# Side chains at a minibinder's interface with N-acetylmuramoyl-L-alanine amidase

The target is N-acetylmuramoyl-L-alanine amidase from Enterobacteriaceae, possibly a single domain of it.

Target sequence: MNAHWSSKKSNFFRKNIKLLTKYLFFESQGIPDKVDIVSRLKTYGYSISGVETDDGYKALVRAFQLHFRQKNYDGIMDAETAAILYALLEKYFPGK

Starting binder sequence: SPEAARRLARELDLFADQFAQGGRSFDEDKRRFRAILERSGLFSEARIERAMVRFERLLEALRRLAQQ

Co-folded model of the target and the binder:
């Protein structure tokens, strides 16, 4: 059953509202702890070997940013990077 | 508060579903989105205004797609 809108337009809107909501929440309330972030990156499929050091963690975050936030890949987990990560997990790994 | 954050998440999910159905002007959608953020009590006015700028850009992107 097709709505009056294409499914592409509807999915585009839902994705962008969820992303905006997560960004706003993390900006105002703080991003999750490093342990939670690393767990989510592992769930998405990244290798987490080496994250016990600051340099290893920074490299992991930078690798994620190079795929999903190419304007800023400084290896610093910020509200926008976290919003992208958690939105991807909600979309592709629901319930995890 | 964690309860306020959970309530906000539910309201925004419902808002996104209702928006996808259509039938409202962009001005009404902007008012509803702002009201949801204001009711949450989680955001300063400055943060709400920044979110509204991003939301308006999203609506303009949808307008362009609808014209193709």
């Amino acid at each position: 059953m097709n709505a009056h809108w294409s499914s592409k337009k509807s999915n585009f809107f839902r994705k962008n509202i969820k992303l905006l909501t997560k960004y706003l929440f993390f900006e105002s309330q703080g991003i999750p702890d490093k342990v939670d972030i690393v767990s989510r990156l592992k769930t998405y499929g990244y290798s987490i070997s080496g994250v016990e050091t600051d340099d290893g963690y920074k490299a992991l975050v930078r690798a994620f940013q190079l795929h999903f936030r190419q304007k800023n890949y400084d290896g610093i987990m910020d509200a926008e990077t976290a919003a992208i990560l958690y939105a991807l997990l909600e979309k592709y790994f629901p319930g995890k | 508060s964690p309860e306020a954050a959970r309530r906000l998440a539910r309201e925004l999910d419902l808002f996104a579903d209702q928006f996808a159905q259509g039938g409202r002007s962009f001005d009404e959608d902007k008012r509803r989105f702002r009201a949801i953020l204001e009711r949450s009590g989680l955001f300063s006015e400055a943060r709400i205004e920044r979110a509204m700028v991003r939301f308006e850009r999203l609506l303009e992107a949808l307008r362009r797609l609808a014209q193709q």

All structures and binding outcomes here are computed predictions, and none has been measured in an assay.

## The binder's first and third helices

Modeling suggests that with A20I and A61F the binder retains about the affinity of the starting design. In helix 1, A20 only grazes target S10 and R14, whereas isoleucine rests against both. In helix 3, F61 meets target F12 just as alanine does. The extra bulk brings no evident benefit, and the starting design remains the running best.

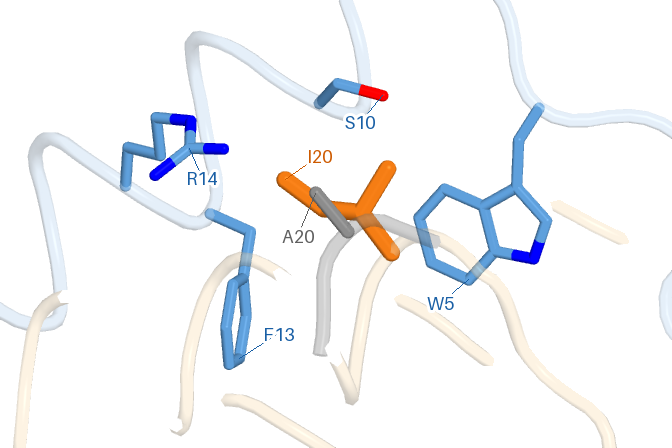
A20I near target S10 and R14, with the old side chain in gray, the new one in orange and target residues in blue. Here and below, any dashes link polar atoms that lie close in one sampled model; the text follows the consensus of the predictions, so the two can differ.

For F19V with R54Q, predicted affinity is essentially flat. Valine keeps the helix 1 contact with target F13. Glutamine in helix 3 still reaches target L20 but gives up arginine's contact with target Y23 and its salt bridge to target E80. Binder L59 gains target F13, while binder L37 loses target L24. The salt bridge appears dispensable in this setting, but neither change is kept.

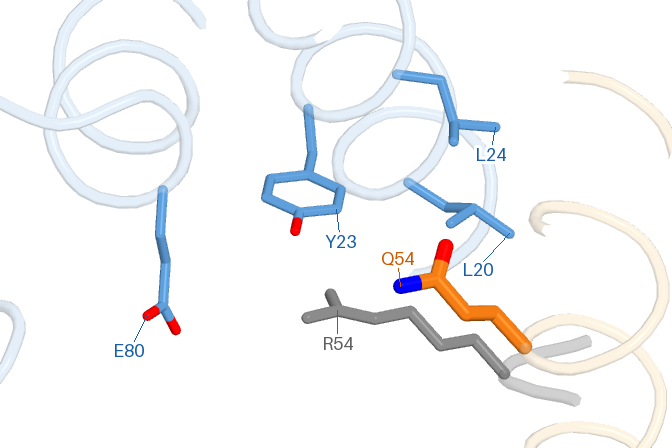
R54Q beside target L20, Y23, L24 and E80.

The expected effect of F43H and R47D on affinity is detrimental. In the running best, binder loop residue F43 covers target L24 and S28, and R47 in helix 3 also lies against S28. The variant cannot be placed reliably on the target, so its contacts are unknown. Histidine offers leucine a more polar partner, and aspartate may be repelled by nearby target E27. Both are discarded.

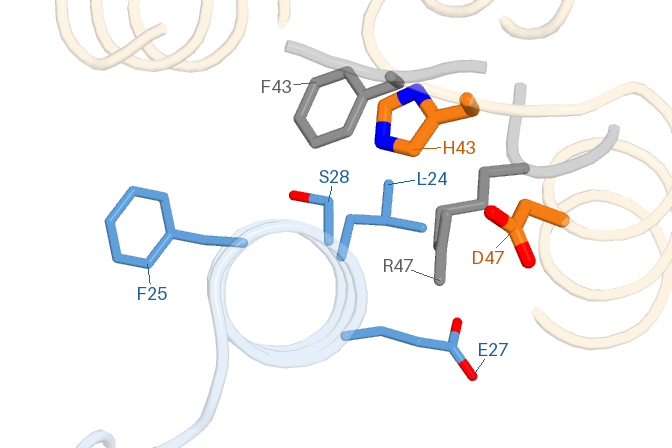
F43H and R47D with target L24, F25, E27 and S28.

## The target's helical face

With L58F and L65M, the binder is predicted to lose affinity. L58 in helix 3 sits among target F12, F13, N16 and I17, while L65 touches F12. No dependable arrangement emerges for the variant. A rigid ring may fit poorly into the space around binder position 58, although the methionine could also contribute, and the running best stands.

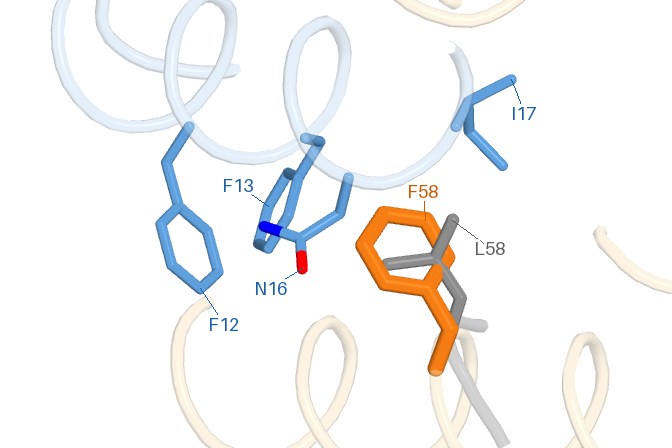
L58F among target F12, F13, N16 and I17.

Computed affinity stays roughly level for L42M with L65F. Methionine in the binder's loop settles against target F25 and Q29, where leucine only skims S28 and Q29. F65 trades target F12 for K9 and F13. Binder L58, A61 and L62 also lose target F12, though L62 gains target W5. The gains and losses may offset each other, and the variant is not adopted.

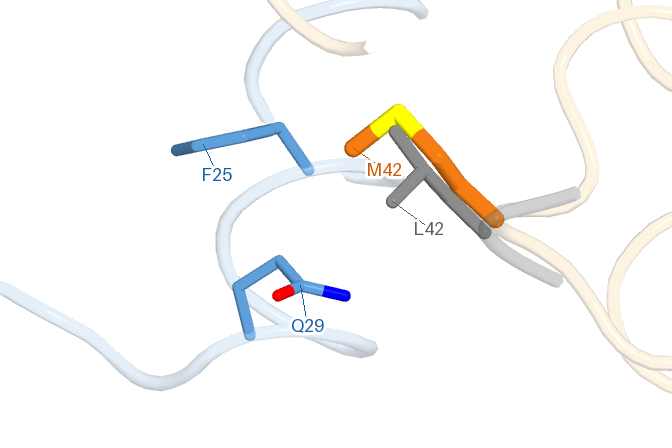
L42M next to target F25 and Q29.

The effect of F33Y and L37Y on modeled affinity is unfavorable. These helix 2 positions originally contact target L20 and L24, respectively, and the variant's placement is too uncertain to interpret. Each tyrosine brings a hydroxyl toward a nonpolar surface, and position 37 also grows considerably. Either could disturb the fit, and neither is retained.

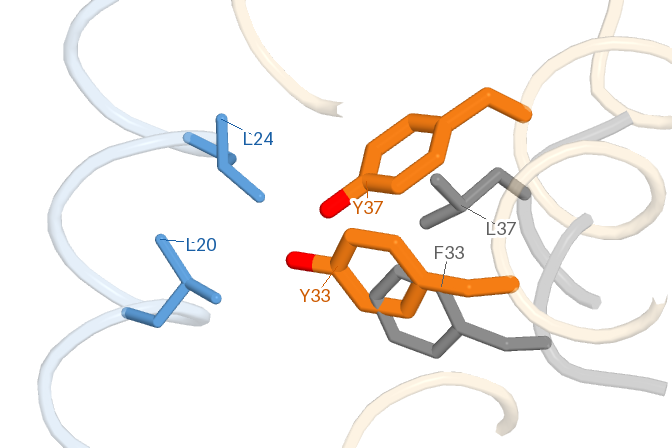
F33Y and L37Y facing target L20 and L24.

Modeling suggests that with A16Q and L58I the binder gains affinity. Alanine in helix 1 touches target F13, whereas the longer glutamine reaches target R14 and I17. Isoleucine at binder position 58 keeps target N16 and adds L20, leaving F12, F13 and I17. Elsewhere, binder F33 gains target T21, binder R47 gains target L24, and binder L62 gains target K9. The helices may seat better together, though neither change can be credited alone. Both enter the new running best.

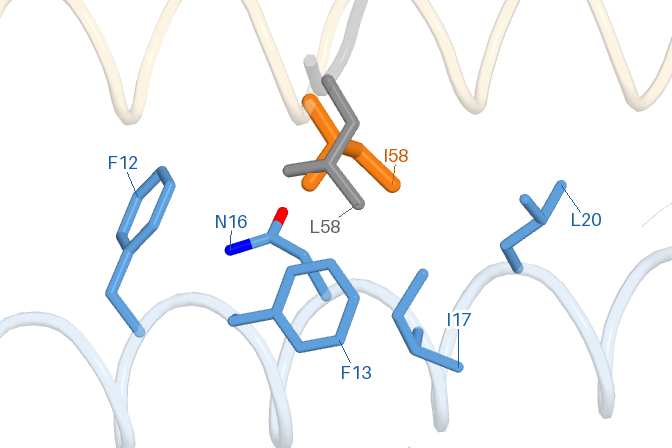
L58I with target F12, F13, N16, I17 and L20.

## The target's N-terminal loop and adjoining helix

Predicted affinity is about unchanged for F19Y with D29E. Tyrosine preserves the contact with target F13 but loses target W5, as does binder A66. Neither acid at position 29 in helix 2 engages the target consistently. Both changes are conservative, which may explain the lack of effect, and they are not carried forward.

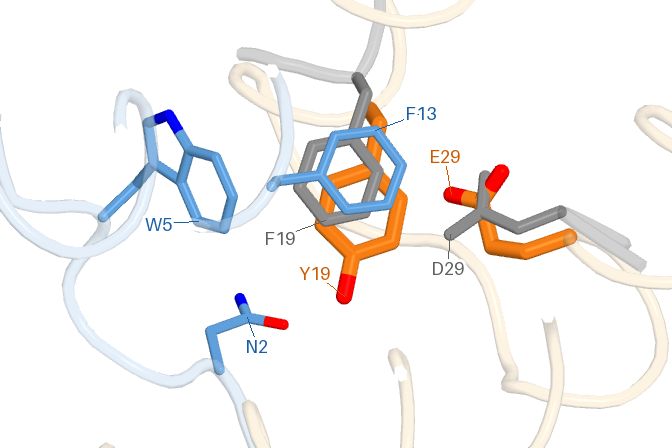
F19Y and D29E with target N2, W5 and F13.

The expected effect of F55Y and L62E, both in helix 3, is beneficial. Tyrosine keeps phenylalanine's contacts with target F13 and I17 and adds L20. L62 lies against target W5, K9 and F12, whereas glutamate touches F13 and hydrogen bonds to both the side chain and backbone of target S10. A carboxylate suits such a loop, where hydrogen-bond donors are accessible.

The binder also repositions. Its A5, A9 and Q16 gain target Q29, F25 and K18, respectively. Binder F15 leaves target F13, while target R14 loses both binder Q16 and its salt bridge with binder D17. The benefit may come from this whole rearrangement, and the variant becomes the running best.

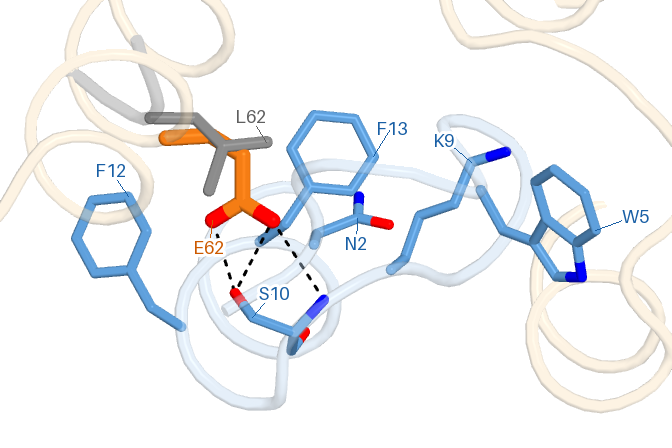
L62E near target K9, S10, F12 and F13.

With F19M and R47Q, the binder is predicted to lose much of its affinity. In the running best, F19 now nestles among target K9, F13, R14 and I17, of which methionine keeps only F13. Binder R47 forms a salt bridge with target E27, which neutral glutamine scarcely reaches. Binder E62 gains target F12 but loses its bond to the S10 backbone, and binder A9 leaves target F25. Position 19 tolerates valine and tyrosine in earlier designs, so any need for phenylalanine probably belongs to the new arrangement. The variant is dropped.

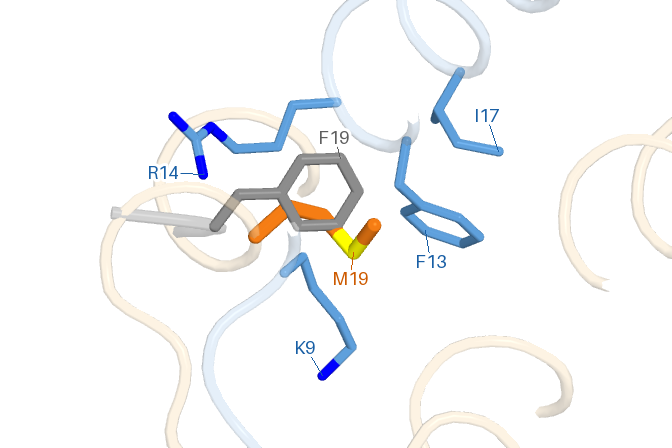
F19M among target K9, F13, R14 and I17.

Computed affinity falls sharply for F19L with F26Y. Binder F19 and F26, the latter in helix 2, both lie against target K9 and F13 in the running best, and the variant yields no trustworthy complex. Leucine removes a flat ring and tyrosine adds polarity, so either may disrupt this shared patch. Neither is kept.

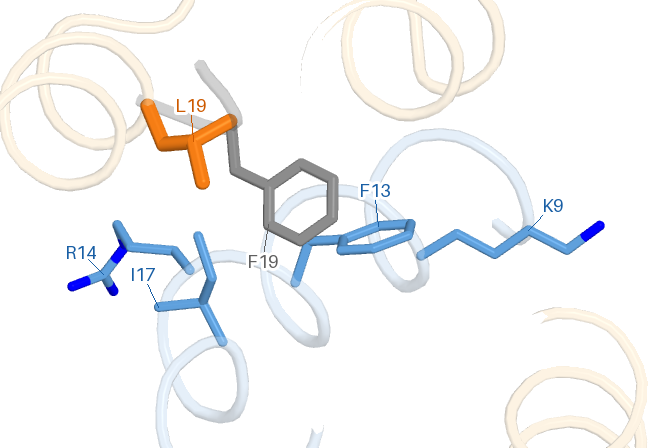
F19L with target K9, F13, R14 and I17.

The effect of Y55F and A61G on modeled affinity is strongly detrimental. Without the hydroxyl, binder position 55 keeps target I17 but loses F13 and L20. Glycine gives up alanine's contact with target F12 and may loosen helix 3. Binder F19 loses target K9, R14 and I17, although binder E62 gains K9. Tyrosine may support the new arrangement, but the accompanying glycine prevents a firm attribution. The running best is unchanged.

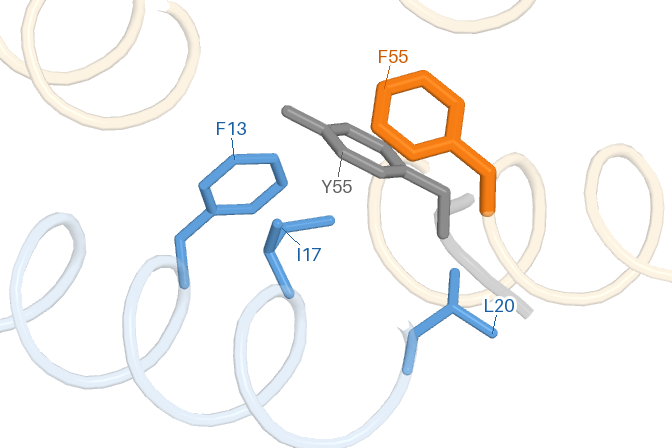
Y55F beside target F13, I17 and L20.

Modeling suggests that with R47A and Y55V the binder loses substantial affinity. Alanine cannot form the salt bridge to target E27, and valine only brushes target I17 and L20. The binder moves, and its A5, A9 and Q16 lose target Q29, F25 and K18. Binder F15 recovers target F13, binder D17 again pairs with target R14, and binder L42 makes a backbone hydrogen bond to target Q29. These gains apparently cannot compensate for the shortened side chains, and the variant is set aside.

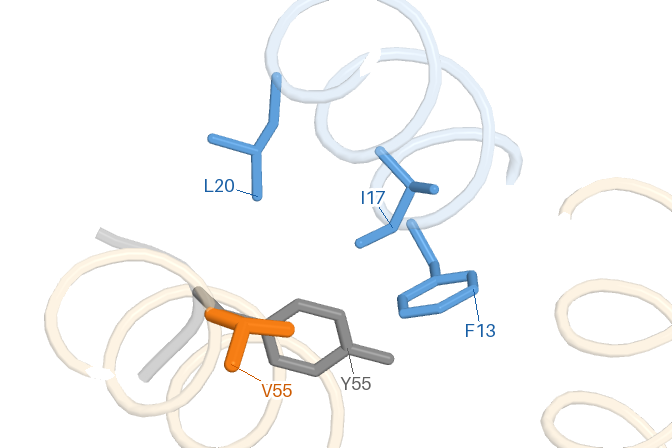
Y55V beside target F13, I17 and L20.

## The binder's first two helices and their connecting loop

Predicted affinity declines for L8W with R24H. Tryptophan in helix 1 adds target L24 to leucine's contact with target F25. In the binder's loop, R24 makes a backbone hydrogen bond to target K9, whereas histidine merely skims target W5 and S6. Binder A9, Q16 and F19 lose target F25, K18 and I17, respectively. The larger ring may displace helix 1, or the loop may lose its anchor. Both changes are left behind.

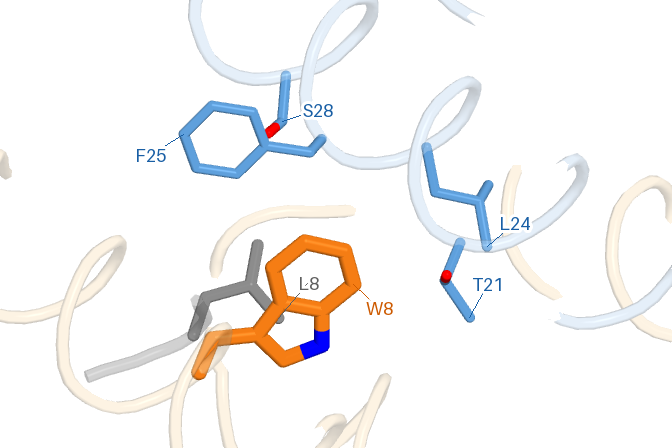
L8W near target T21, L24, F25 and S28.

The expected effect of F19K and F33Y is a large loss of affinity. Lysine makes no lasting contact where phenylalanine meets target K9, F13, R14 and I17, perhaps because that patch is already positively charged. Y33 keeps target L20, exchanges L24 for I17 and hydrogen bonds to T21, so its hydroxyl can find a partner. The binder shifts, gaining a salt bridge from its D13 to target K18 and contacts from its L42 to target F25 and Q29. However, binder A5, A9 and R24 lose target Q29, F25 and K9. The running best stays in place.

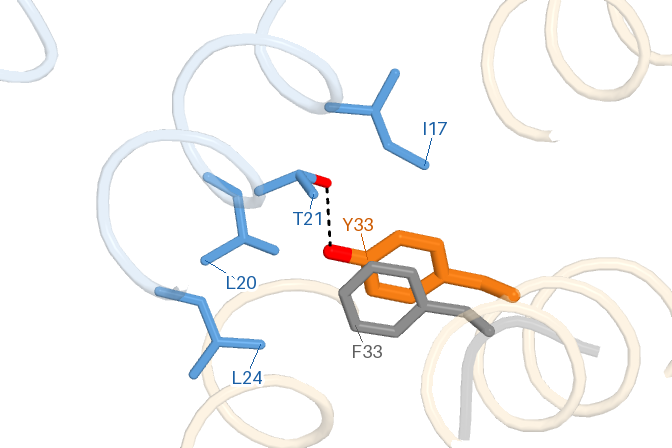
F33Y with target I17, L20, T21 and L24.

With A5L and L8E, the binder is predicted to bind far more weakly. Both helix 1 positions originally rest against target F25, with A5 also touching target Q29, and the variant has no reliable placement. Leucine may crowd a space suited to alanine, while glutamate puts a charge against an aromatic face. Neither is adopted.

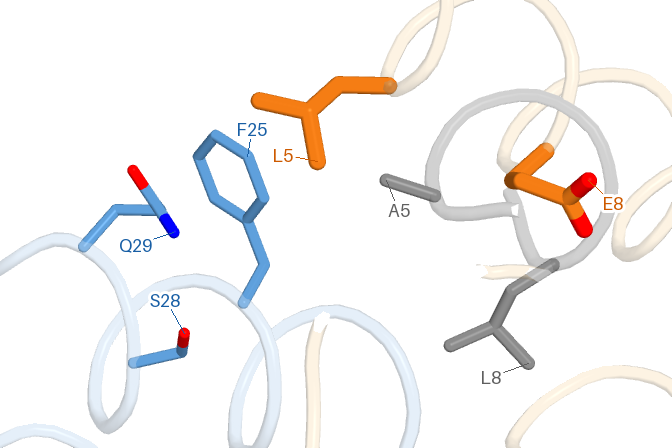
A5L and L8E near target F25, S28 and Q29.

## The interface as a whole

The best design carries A16Q, F55Y, L58I and L62E. It is predicted to bind far better than the starting design, and its interface is modeled with confidence.

Final binder sequence: SPEAARRLARELDLFQDQFAQGGRSFDEDKRRFRAILERSGLFSEARIERAMVRYERILEAERRLAQQ

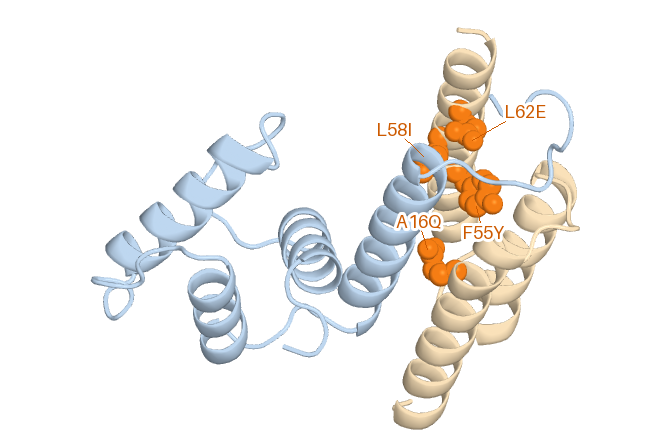
The final complex, with the target in pale blue, the binder in pale orange and the side chains that differ from the start as orange spheres.

The predictions favor close, largely nonpolar coverage of the target's helical face, although paired changes leave each residue's share uncertain. Around target F13, I17 and L20, they favor aromatic F19, F26 and Y55 on the binder, with branched I58. Target L20 and L24 are covered by hydrophobic binder F33, L37 and F43. Target F25 takes small A5 and A9 beside aliphatic L8, and binder A61 and L65 cover target F12.

At the margins, the favored design has long polar side chains: binder Q16 against target K18, binder E62 bonded to target S10, and positively charged binder R47 paired with target E27. Binder R24 and D29 hold target K9 through a backbone hydrogen bond and a salt bridge.

In this arrangement, the predictions argue against removing the ring at binder position 19, the charge at 47 or the tyrosine at 55. Variants with tyrosine at 33, phenylalanine at 58, or added bulk or charge at 5 and 8 also fare worse, even when they create an attractive local contact.